# Fitting an antibody Fv to a charged helical surface on a bacterial transcriptional regulator

The site on this bacterial transcriptional regulator posed a mixed chemical problem. Its helices and neighbouring loops placed greasy side chains among acids and bases, so a binder had to cover nonpolar surface without burying any charge that lacked a partner. All structures and binding effects here were computed, and none was measured.

Target sequence: MALTSDFKKTIRDRAQNDKSFRQALLIEAVSELLADNLDVAKSLLRDYINATIAFEPLAKKIHKNSKSLQRMFSKSGNPTAESLFSVISVLQEAEGIKLTVSVAH

Starting Fv: VH: EVQLQQSGAELVKPGASVKISCKASGYTFTSYFMNWVKQSRGKSLEWIGYISTGNGYTNYNQRFKGKATLTVDKSSSTAYIQLNSLTSEDSAVYYCARARIPYIRGMDYWGQGTSVTVSS VL: DIVMTQTTSSLSASLGDRVTISCRASQDVDNWLNWYQQKPDGTVKLLLYYANKLYSGVPSRFSGSGSGTDYSLTISNLEPEDIATYYCQQLFGETLTFGGGTKLEIK

Predicted starting complex, target first:
């Protein structure tokens, strides 16, 4: 069964209309990468990208093919570290923020 | 440590209103969303809604629109739920529960619960 | 609303046992499913998110499995502090909904 318009519409609507929600989504995606949860991180990044810049413009900014980028972030995709960090860099710039890392003990 | 401290139990008459507080400590209040959950005796948990603590946006379960009003006071790191026009069906324990992002993350810390009893 | 069903309302087990608690959704929730523990004193804790991801600080004897409409929580090597009611919760739909709970008692 496809994850379809109702779930995506809710996330998209919130991210488009609530900057705090959109920023939290990006922050949590990076946190999941640091926790070695790539499947969750890809899901969050897809939602963020689809709600904001979209895949085709993003792919142009990082000099990648749009279909290849979409496949990398699909459920079965396995993006390279280079692709992940290029995407995160563009998303930070588009959001107007700088993510930093701190230690939690 | 993360704590959500709720106000004490309420015994109220039908038709009254009650306002429950949830004071947060141990974390940056505006970095998390606040949910409210109802638990009636012998029934499961019901999600009431959430409030964005940073900007006051609310989203309600349709079943609680008109019954519940969610607010925050950022200066005291406190979230509130007001319940109006109380009936015996509103008798329950009410929890506040933070989540990093609604619809994506779980409610990772909960208040101790506030019992509301509506009786004549 | 998406209805979450936990058909077992209570179960008893011995210390050291392995138990599995089931949760079924009325439609596919694509792993957007959490598990919570509610202690007898009312204290609620998040155990698992995204069906099988362990929340920080939760013992590894808790694990989650399933997909689509069918999900499970497994508790291995039961300890006395595991006396609680366990709830599943979906985050796929616009209205967040919980299962009816499964009360676990230890003999």

HC and LC mark the binder's heavy and light chains, each numbered sequentially, and residues without a chain label belong to the target. Each mutant was made from, and compared with, the template, meaning the best design up to that point.

In the starting model, HC CDR3 lay across Phe21, Ala24 and Leu25 and reached the acids Glu28 and Glu32. HC CDR2 met Arg14 and Asp18, while the LC touched Phe7, Asp39, Val40 and Lys75.

## 1. HC Arg105His

HC Arg105His was predicted to impair binding severely. The arginine had formed salt bridges with Glu28 and Glu32. Histidine, shorter and mostly neutral, may have suited that acidic pair poorly, but the mutant could not be placed reliably enough to check.

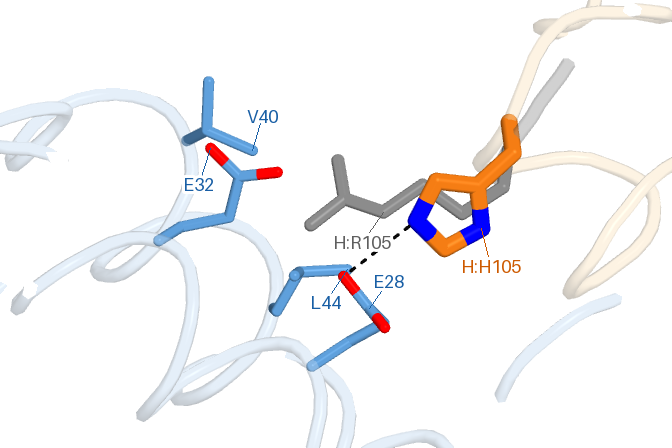
HC Arg105His near Glu28, Glu32, Val40 and Leu44, with the old side chain gray, the new one orange and target residues blue. Only one of the repeated predictions is pictured each time, with dashes for its possible hydrogen bonds; the text follows the consensus of the predictions, so the two can differ.

## 2. HC Asn55Tyr + LC Tyr50Leu

With HC Asn55Tyr + LC Tyr50Leu, predicted affinity was much lower. HC Asn55 had hydrogen-bonded to Asp18, and LC Tyr50 had rested against Val40. Either a bulky ring at the polar contact or the lost ring at the nonpolar one could have been responsible; the mutant's pose was uncertain.

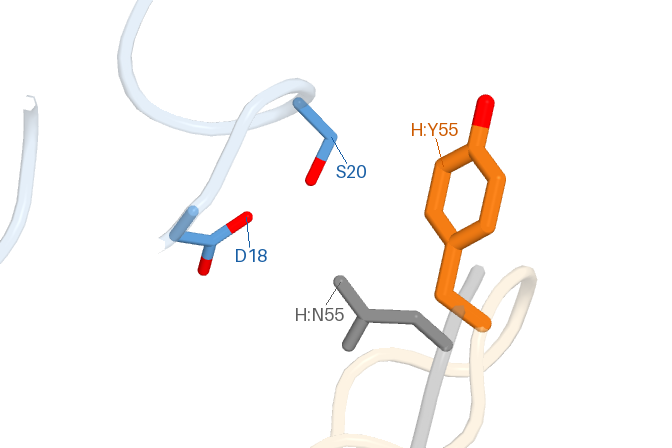
HC Asn55Tyr beside Asp18 and Ser20.

## 3. HC Arg100Lys + HC Tyr103Asp + LC Leu91Phe

HC Arg100Lys + HC Tyr103Asp + LC Leu91Phe was expected to hurt badly. HC Arg100 had paired with Glu28, HC Tyr103 had covered Thr10 and Ile11, and LC Leu91 had grazed Phe7. Lysine kept the charge but lacked arginine's broad hydrogen-bonding head, while aspartate put a charge where a ring had been. No dependable model emerged to separate these effects.

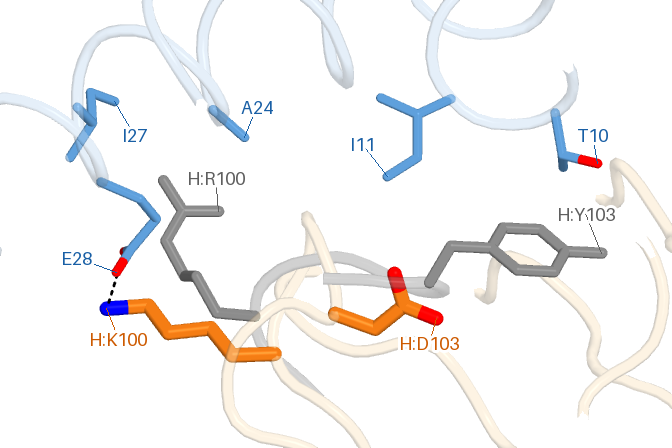
HC Arg100Lys + HC Tyr103Asp with Thr10, Ile11, Ala24, Ile27 and Glu28.

## 4. HC Asn55Arg + HC Ile101His + LC Glu94His

The mutant HC Asn55Arg + HC Ile101His + LC Glu94His was predicted to bind far more weakly. HC Ile101 had nestled against Phe21, Ala24, Leu25 and Glu28, a largely nonpolar setting that may have disfavoured imidazole. The other replacements altered the hydrogen-bond partner of Asp18 and a marginal contact with Thr10. The new contacts could not be established.

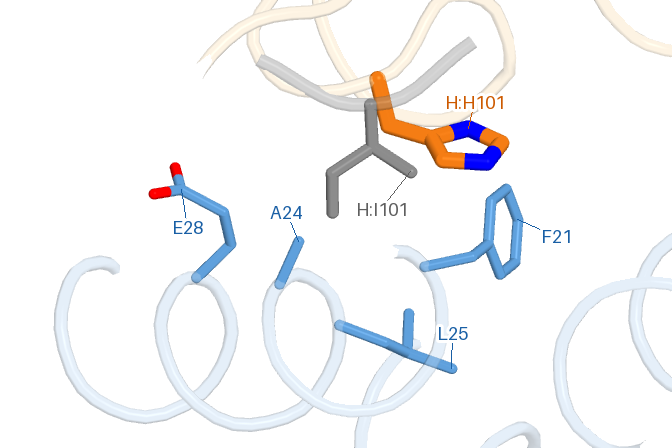
HC Ile101His, overlaid on the template's pose, with Phe21, Ala24, Leu25 and Glu28.

## 5. HC Ile101Met + LC Asp30Leu

HC Ile101Met + LC Asp30Leu was expected to reduce affinity sharply. Methionine remained hydrophobic but exchanged a compact, branched shape for a flexible chain, and leucine could not keep LC Asp30's salt bridge to Lys75. Without a trustworthy pose, either remained a possible cause.

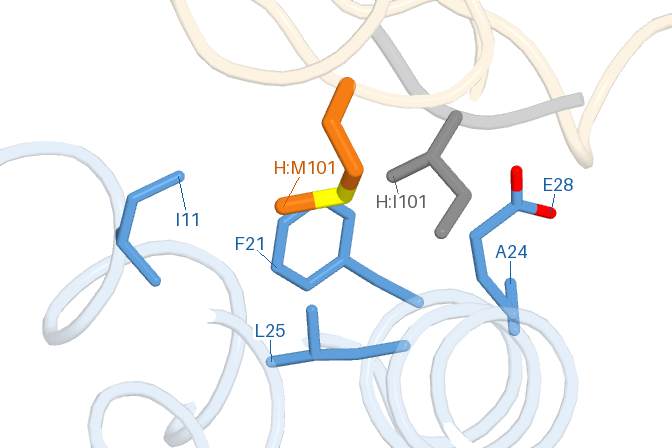
HC Ile101Met among Ile11, Phe21, Ala24, Leu25 and Glu28.

## 6. HC Pro102His + HC Tyr103Trp

Predicted affinity was lower for HC Pro102His + HC Tyr103Trp. The proline had leaned on Phe21, and the tyrosine on Thr10 and Ile11. Enlarging both while removing proline's backbone restraint might have distorted the loop, although the binding arrangement was unresolved.

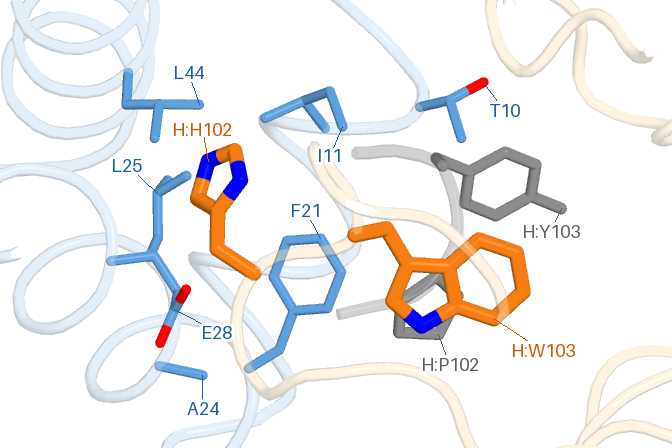
HC Pro102His + HC Tyr103Trp, superimposed on the template's pose, with Thr10, Ile11, Phe21, Ala24, Leu25, Glu28 and Leu44.

## 7. HC Arg100Trp + LC Glu94Asn

HC Arg100Trp + LC Glu94Asn was predicted to impair binding greatly, and it gave no convincing complex. Tryptophan could not reproduce the arginine's salt bridge to Glu28. That seemed the likelier cause, since LC Glu94 had only brushed Thr10, but neither replacement was tested alone.

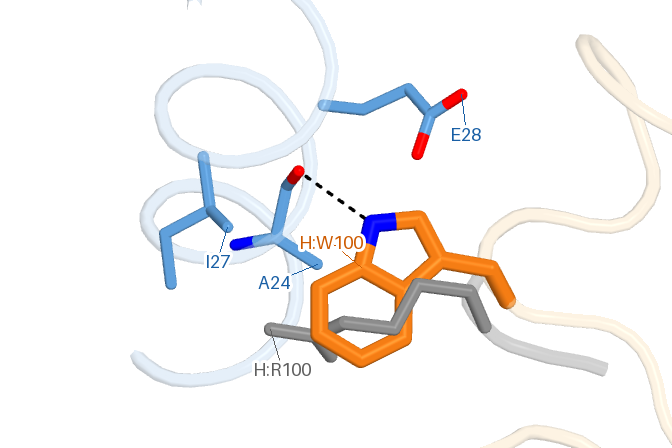
HC Arg100Trp next to Ala24, Ile27 and Glu28.

## 8. HC Ser52His + HC Tyr103Met + LC Lys53Arg

For HC Ser52His + HC Tyr103Met + LC Lys53Arg, predicted affinity was far lower. HC Ser52 had sat at the edge of Asp18 and Ser20, where histidine may have lacked room, and methionine removed the ring from Thr10 and Ile11. LC Lys53 had bridged to Asp39 and lain along Asn37 and Val40, and arginine retained its charge. The model was too uncertain to single out a cause.

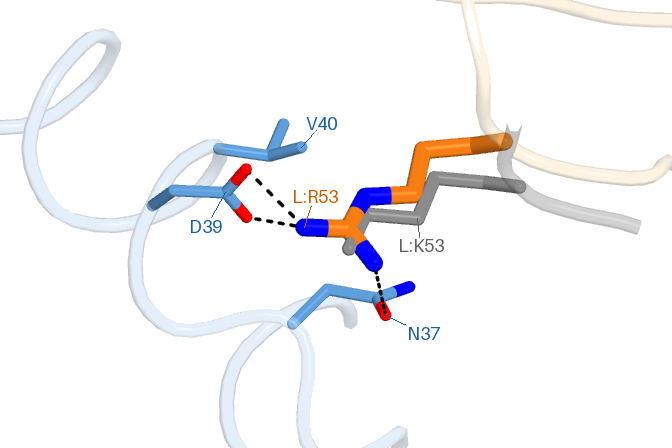
LC Lys53Arg with Asn37, Asp39 and Val40.

## 9. HC Tyr50Phe + LC Asp30Asn

HC Tyr50Phe + LC Asp30Asn was expected to hurt. HC Tyr50 had hydrogen-bonded to Arg14, and LC Asp30 had paired with Lys75. Removing the hydroxyl and the charge plausibly weakened the hold on these bases despite little change in shape, though no reliable pose confirmed it.

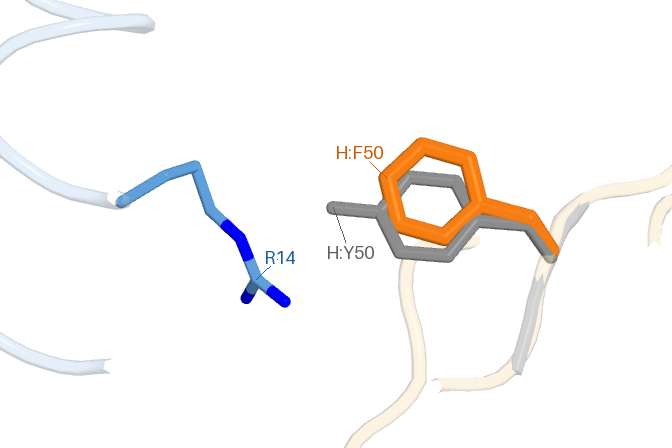
HC Tyr50Phe, laid over the template's pose, beside Arg14.

## 10. HC Phe33Asp

HC Phe33Asp was predicted to improve binding greatly. This CDR1 position gave up its contact with Phe21 and formed a salt bridge with Arg14. The Fv shifted, bringing HC Pro102 onto Ala24, Leu25 and Glu28, while HC Tyr50 stopped packing against Arg14 and HC Arg100 against Ala24 and Glu28.

Giving Arg14 a countercharge, and reseating CDR3 in the process, apparently outweighed those losses. This mutant became the template.

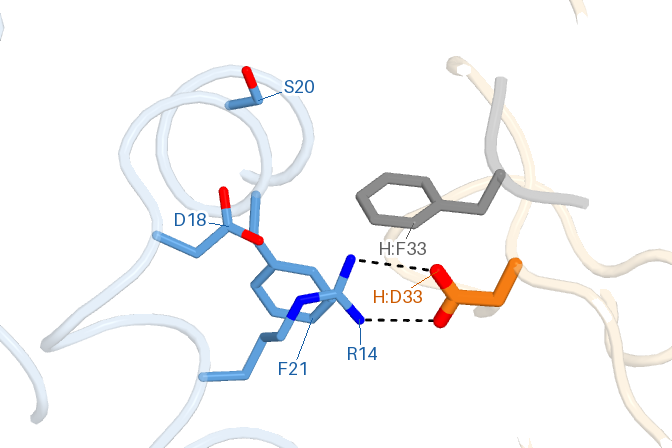
HC Phe33Asp with Arg14, Asp18, Ser20 and Phe21.

## 11. HC Asp33Phe + HC Tyr103Asp

HC Asp33Phe + HC Tyr103Asp was predicted to bind much more weakly. The restored phenylalanine lay against Arg14 and Phe21 but could not form the salt bridge. HC position 103 traded its contact with Phe21 for a backbone hydrogen bond with Lys8. The pose moved again, and HC Pro102 left Phe21, Ala24 and Leu25. Undoing the previous gain could have explained much of the loss.

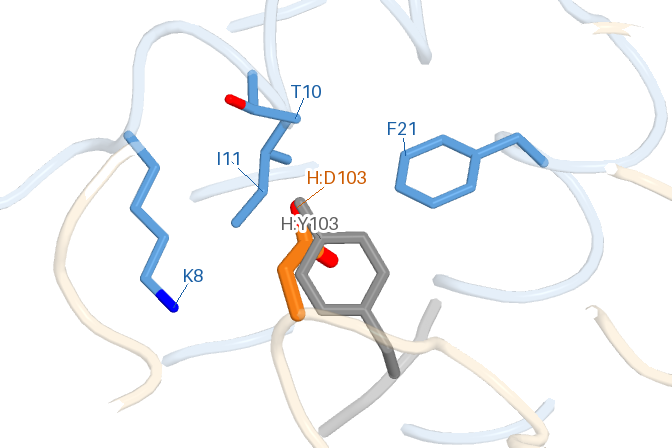
HC Tyr103Asp near Lys8, Thr10, Ile11 and Phe21.

## 12. HC Ser52Gly + HC Ile104Val + LC Tyr49Arg

HC Ser52Gly + HC Ile104Val + LC Tyr49Arg left predicted affinity about the same. Valine lost the isoleucine's contacts with Glu32 and Leu44, while glycine remained marginal near Arg14. At LC framework position 49, a hydrogen bond to Glu32 became a salt bridge, but HC Arg105 lost its own bridge to that acid and HC Tyr103 left Phe21. Gains and losses may have cancelled, and the template was kept.

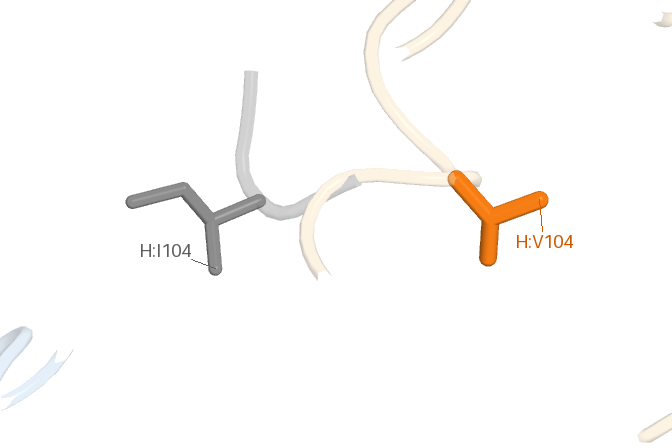
HC Ile104Val, with the old binder overlaid on the new pose and no target residue near enough to draw.

## 13. HC Tyr103Phe + LC Phe92Ser

HC Tyr103Phe + LC Phe92Ser was expected to make little difference to binding. The new phenylalanine kept Phe21 and added Ile11, suggesting that the hydroxyl was dispensable. LC Phe92 had no consistent contact in this template, and serine merely skimmed Lys8. LC Asp30 gained a salt bridge to Arg46, but the mutant was not adopted.

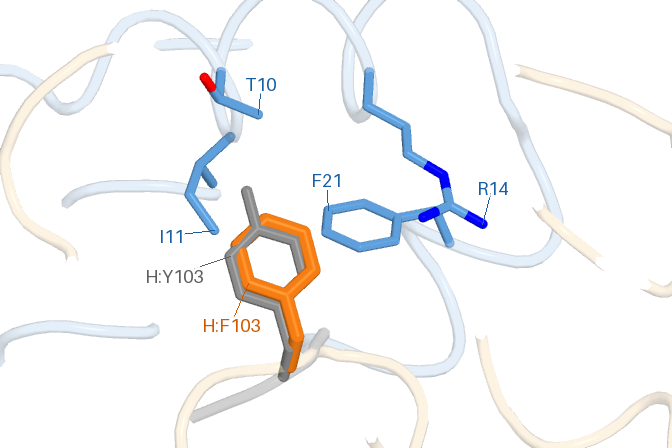
HC Tyr103Phe with Thr10, Ile11, Arg14 and Phe21.

## 14. HC Tyr103Gly + HC Ile104His

HC Tyr103Gly + HC Ile104His was expected to enhance affinity. Histidine kept the isoleucine's packing against Glu32 and Leu44, extended it to Glu28 and Val40, and hydrogen-bonded to Glu32. A polar ring seemed well suited to this border between acids and aliphatic side chains.

Glycine gave up the contact with Phe21, and LC Trp32 lost a hydrogen bond to Ser43. The glycine may have helped the loop adjust, but its role was not isolated. Both replacements were carried forward.

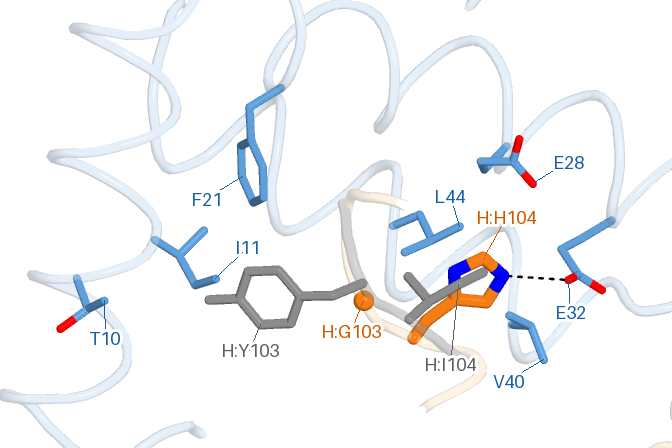
HC Ile104His + HC Tyr103Gly with Thr10, Ile11, Phe21, Glu28, Glu32, Val40 and Leu44.

## 15. HC Ile101Glu + LC Tyr50Phe

HC Ile101Glu + LC Tyr50Phe was predicted to impair binding. Glutamate bridged to Arg14 and hydrogen-bonded to Ser20 but abandoned the isoleucine's packing on Ser20, Phe21 and Ala24. The LC ring kept Asp39 and Val40 and added Ser43. With HC Asp33 already serving Arg14, another acid probably did not repay the lost nonpolar cover.

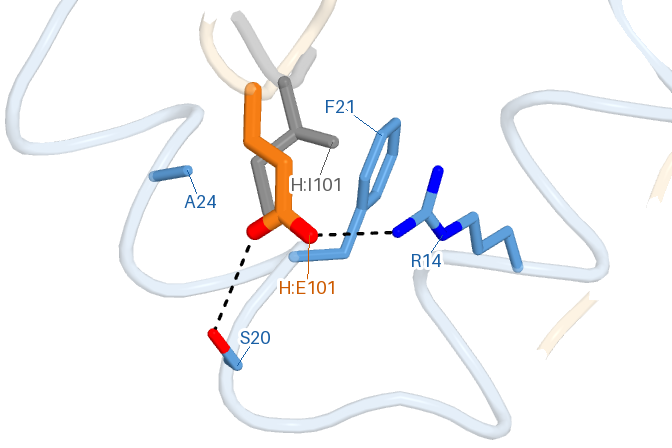
HC Ile101Glu among Arg14, Ser20, Phe21 and Ala24.

## 16. HC Asp33Val + LC Gly93Ala

Predicted affinity was much lower with HC Asp33Val + LC Gly93Ala. Valine lost the Arg14 salt bridge and found no lasting contact, and HC Ile101 slipped off Ser20. Alanine sat more firmly against Phe7, and HC Arg105 gained a hydrogen bond to Ser31. The result fitted the inferred importance of the aspartate, though a cost from alanine could not be excluded.

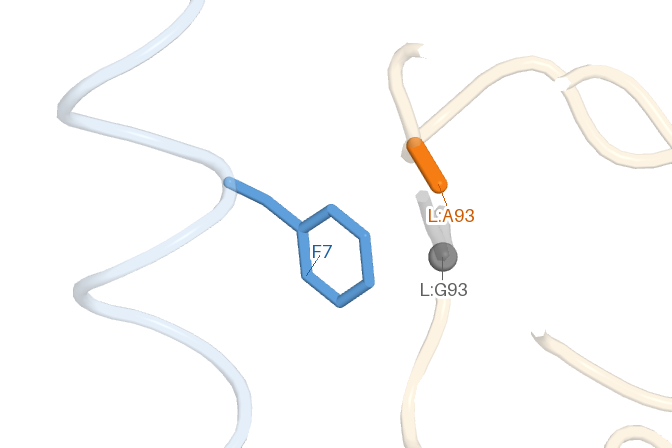
LC Gly93Ala beside Phe7.

## 17. HC Arg105Gln + LC Asn31Asp + LC Phe92Lys

HC Arg105Gln + LC Asn31Asp + LC Phe92Lys was predicted to bind more tightly, and it became the template. LC position 31, previously without a steady partner, formed a salt bridge with Lys75. LC position 92 exchanged a faint contact with Phe7 for one with Lys8, and HC Ile101 lost Ser20.

Glutamine replaced the salt bridges to Glu28 and Glu32 with a hydrogen bond to Glu32, so a charge at HC position 105 was evidently unnecessary in this setting. The new pairing with Lys75 was a plausible source of the gain, but the credit belonged to the set.

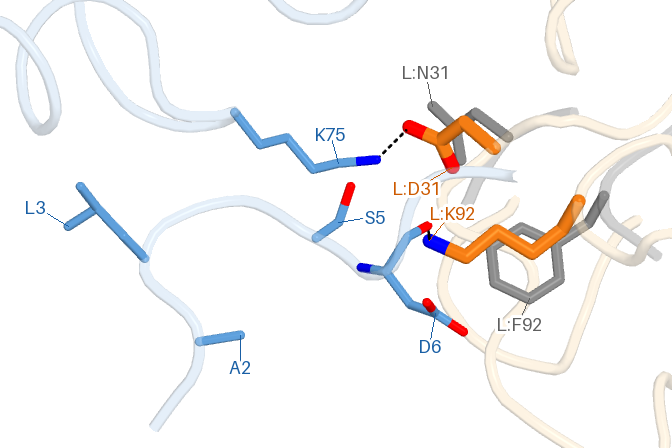
LC Phe92Lys + LC Asn31Asp with Ala2, Leu3, Ser5, Asp6 and Lys75.

## 18. HC Ile101Ser

HC Ile101Ser was expected to reduce affinity. Isoleucine had packed against Phe21 and Ala24, whereas serine only grazed them, along with Arg14 and Glu28. HC His104 also lost Val40. This single replacement suggested that the position needed enough nonpolar bulk to cover the helix and support the loop.

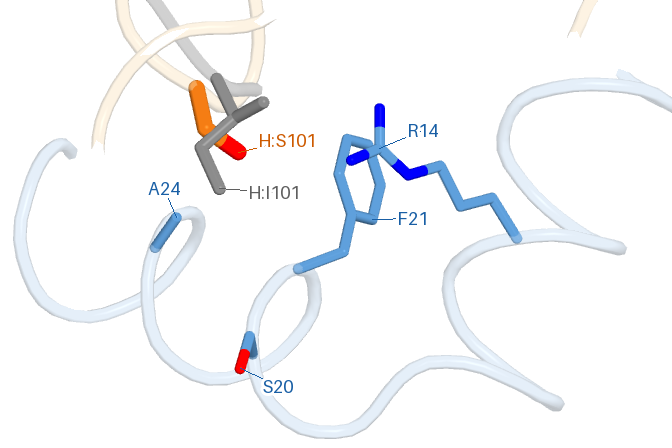
HC Ile101Ser near Arg14, Ser20, Phe21 and Ala24.

## The resulting design and what the target asked for

Mutant 17 was the best design overall, with a confidently modelled interface and much higher predicted affinity than the start. It carried HC Phe33Asp + HC Tyr103Gly + HC Ile104His + HC Arg105Gln + LC Asn31Asp + LC Phe92Lys.

Final Fv: VH: EVQLQQSGAELVKPGASVKISCKASGYTFTSYDMNWVKQSRGKSLEWIGYISTGNGYTNYNQRFKGKATLTVDKSSSTAYIQLNSLTSEDSAVYYCARARIPGHQGMDYWGQGTSVTVSS VL: DIVMTQTTSSLSASLGDRVTISCRASQDVDDWLNWYQQKPDGTVKLLLYYANKLYSGVPSRFSGSGSGTDYSLTISNLEPEDIATYYCQQLKGETLTFGGGTKLEIK

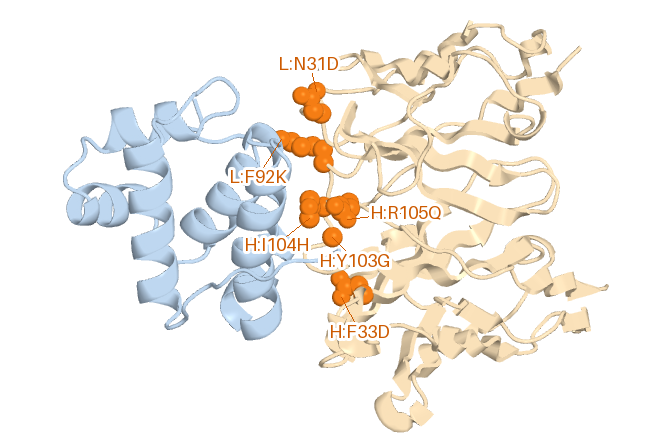
The whole final complex, with the target pale blue, the binder pale orange and side chains changed from the start shown as orange spheres.

The predictions favoured a compact nonpolar centre surrounded by matched polar partners. The clearest preference was for aspartate at HC position 33, facing Arg14. In the centre, HC Ile101 and HC Pro102 covered the patch formed by Phe21, Ala24 and Leu25. On the acidic side, HC Arg100 paired with Glu28, while HC His104, HC Gln105 and LC Tyr49 hydrogen-bonded to Glu32, with the histidine also reaching Val40 and Leu44.

Around the rim, the final model placed LC Asp30 and LC Asp31 against Lys75, and LC Tyr50 and LC Lys53 against Asp39 and Val40. HC Ser52 and HC Asn55 hydrogen-bonded to Arg14 and Asp18, respectively, and LC CDR3 held the stretch from Lys8 to Thr10. Aromatic rings at HC position 103 and LC position 92 appeared dispensable once the pose had shifted.

The predictions argued against a nonpolar residue at HC position 33 and a small polar one at HC position 101, where methionine, histidine and glutamate also appeared only in losing mutants. Histidine at HC position 105 fared badly in the starting design. With less certainty, because other replacements accompanied them, the results also discouraged changing HC Arg100 or HC Pro102 and removing the charge from LC Asp30.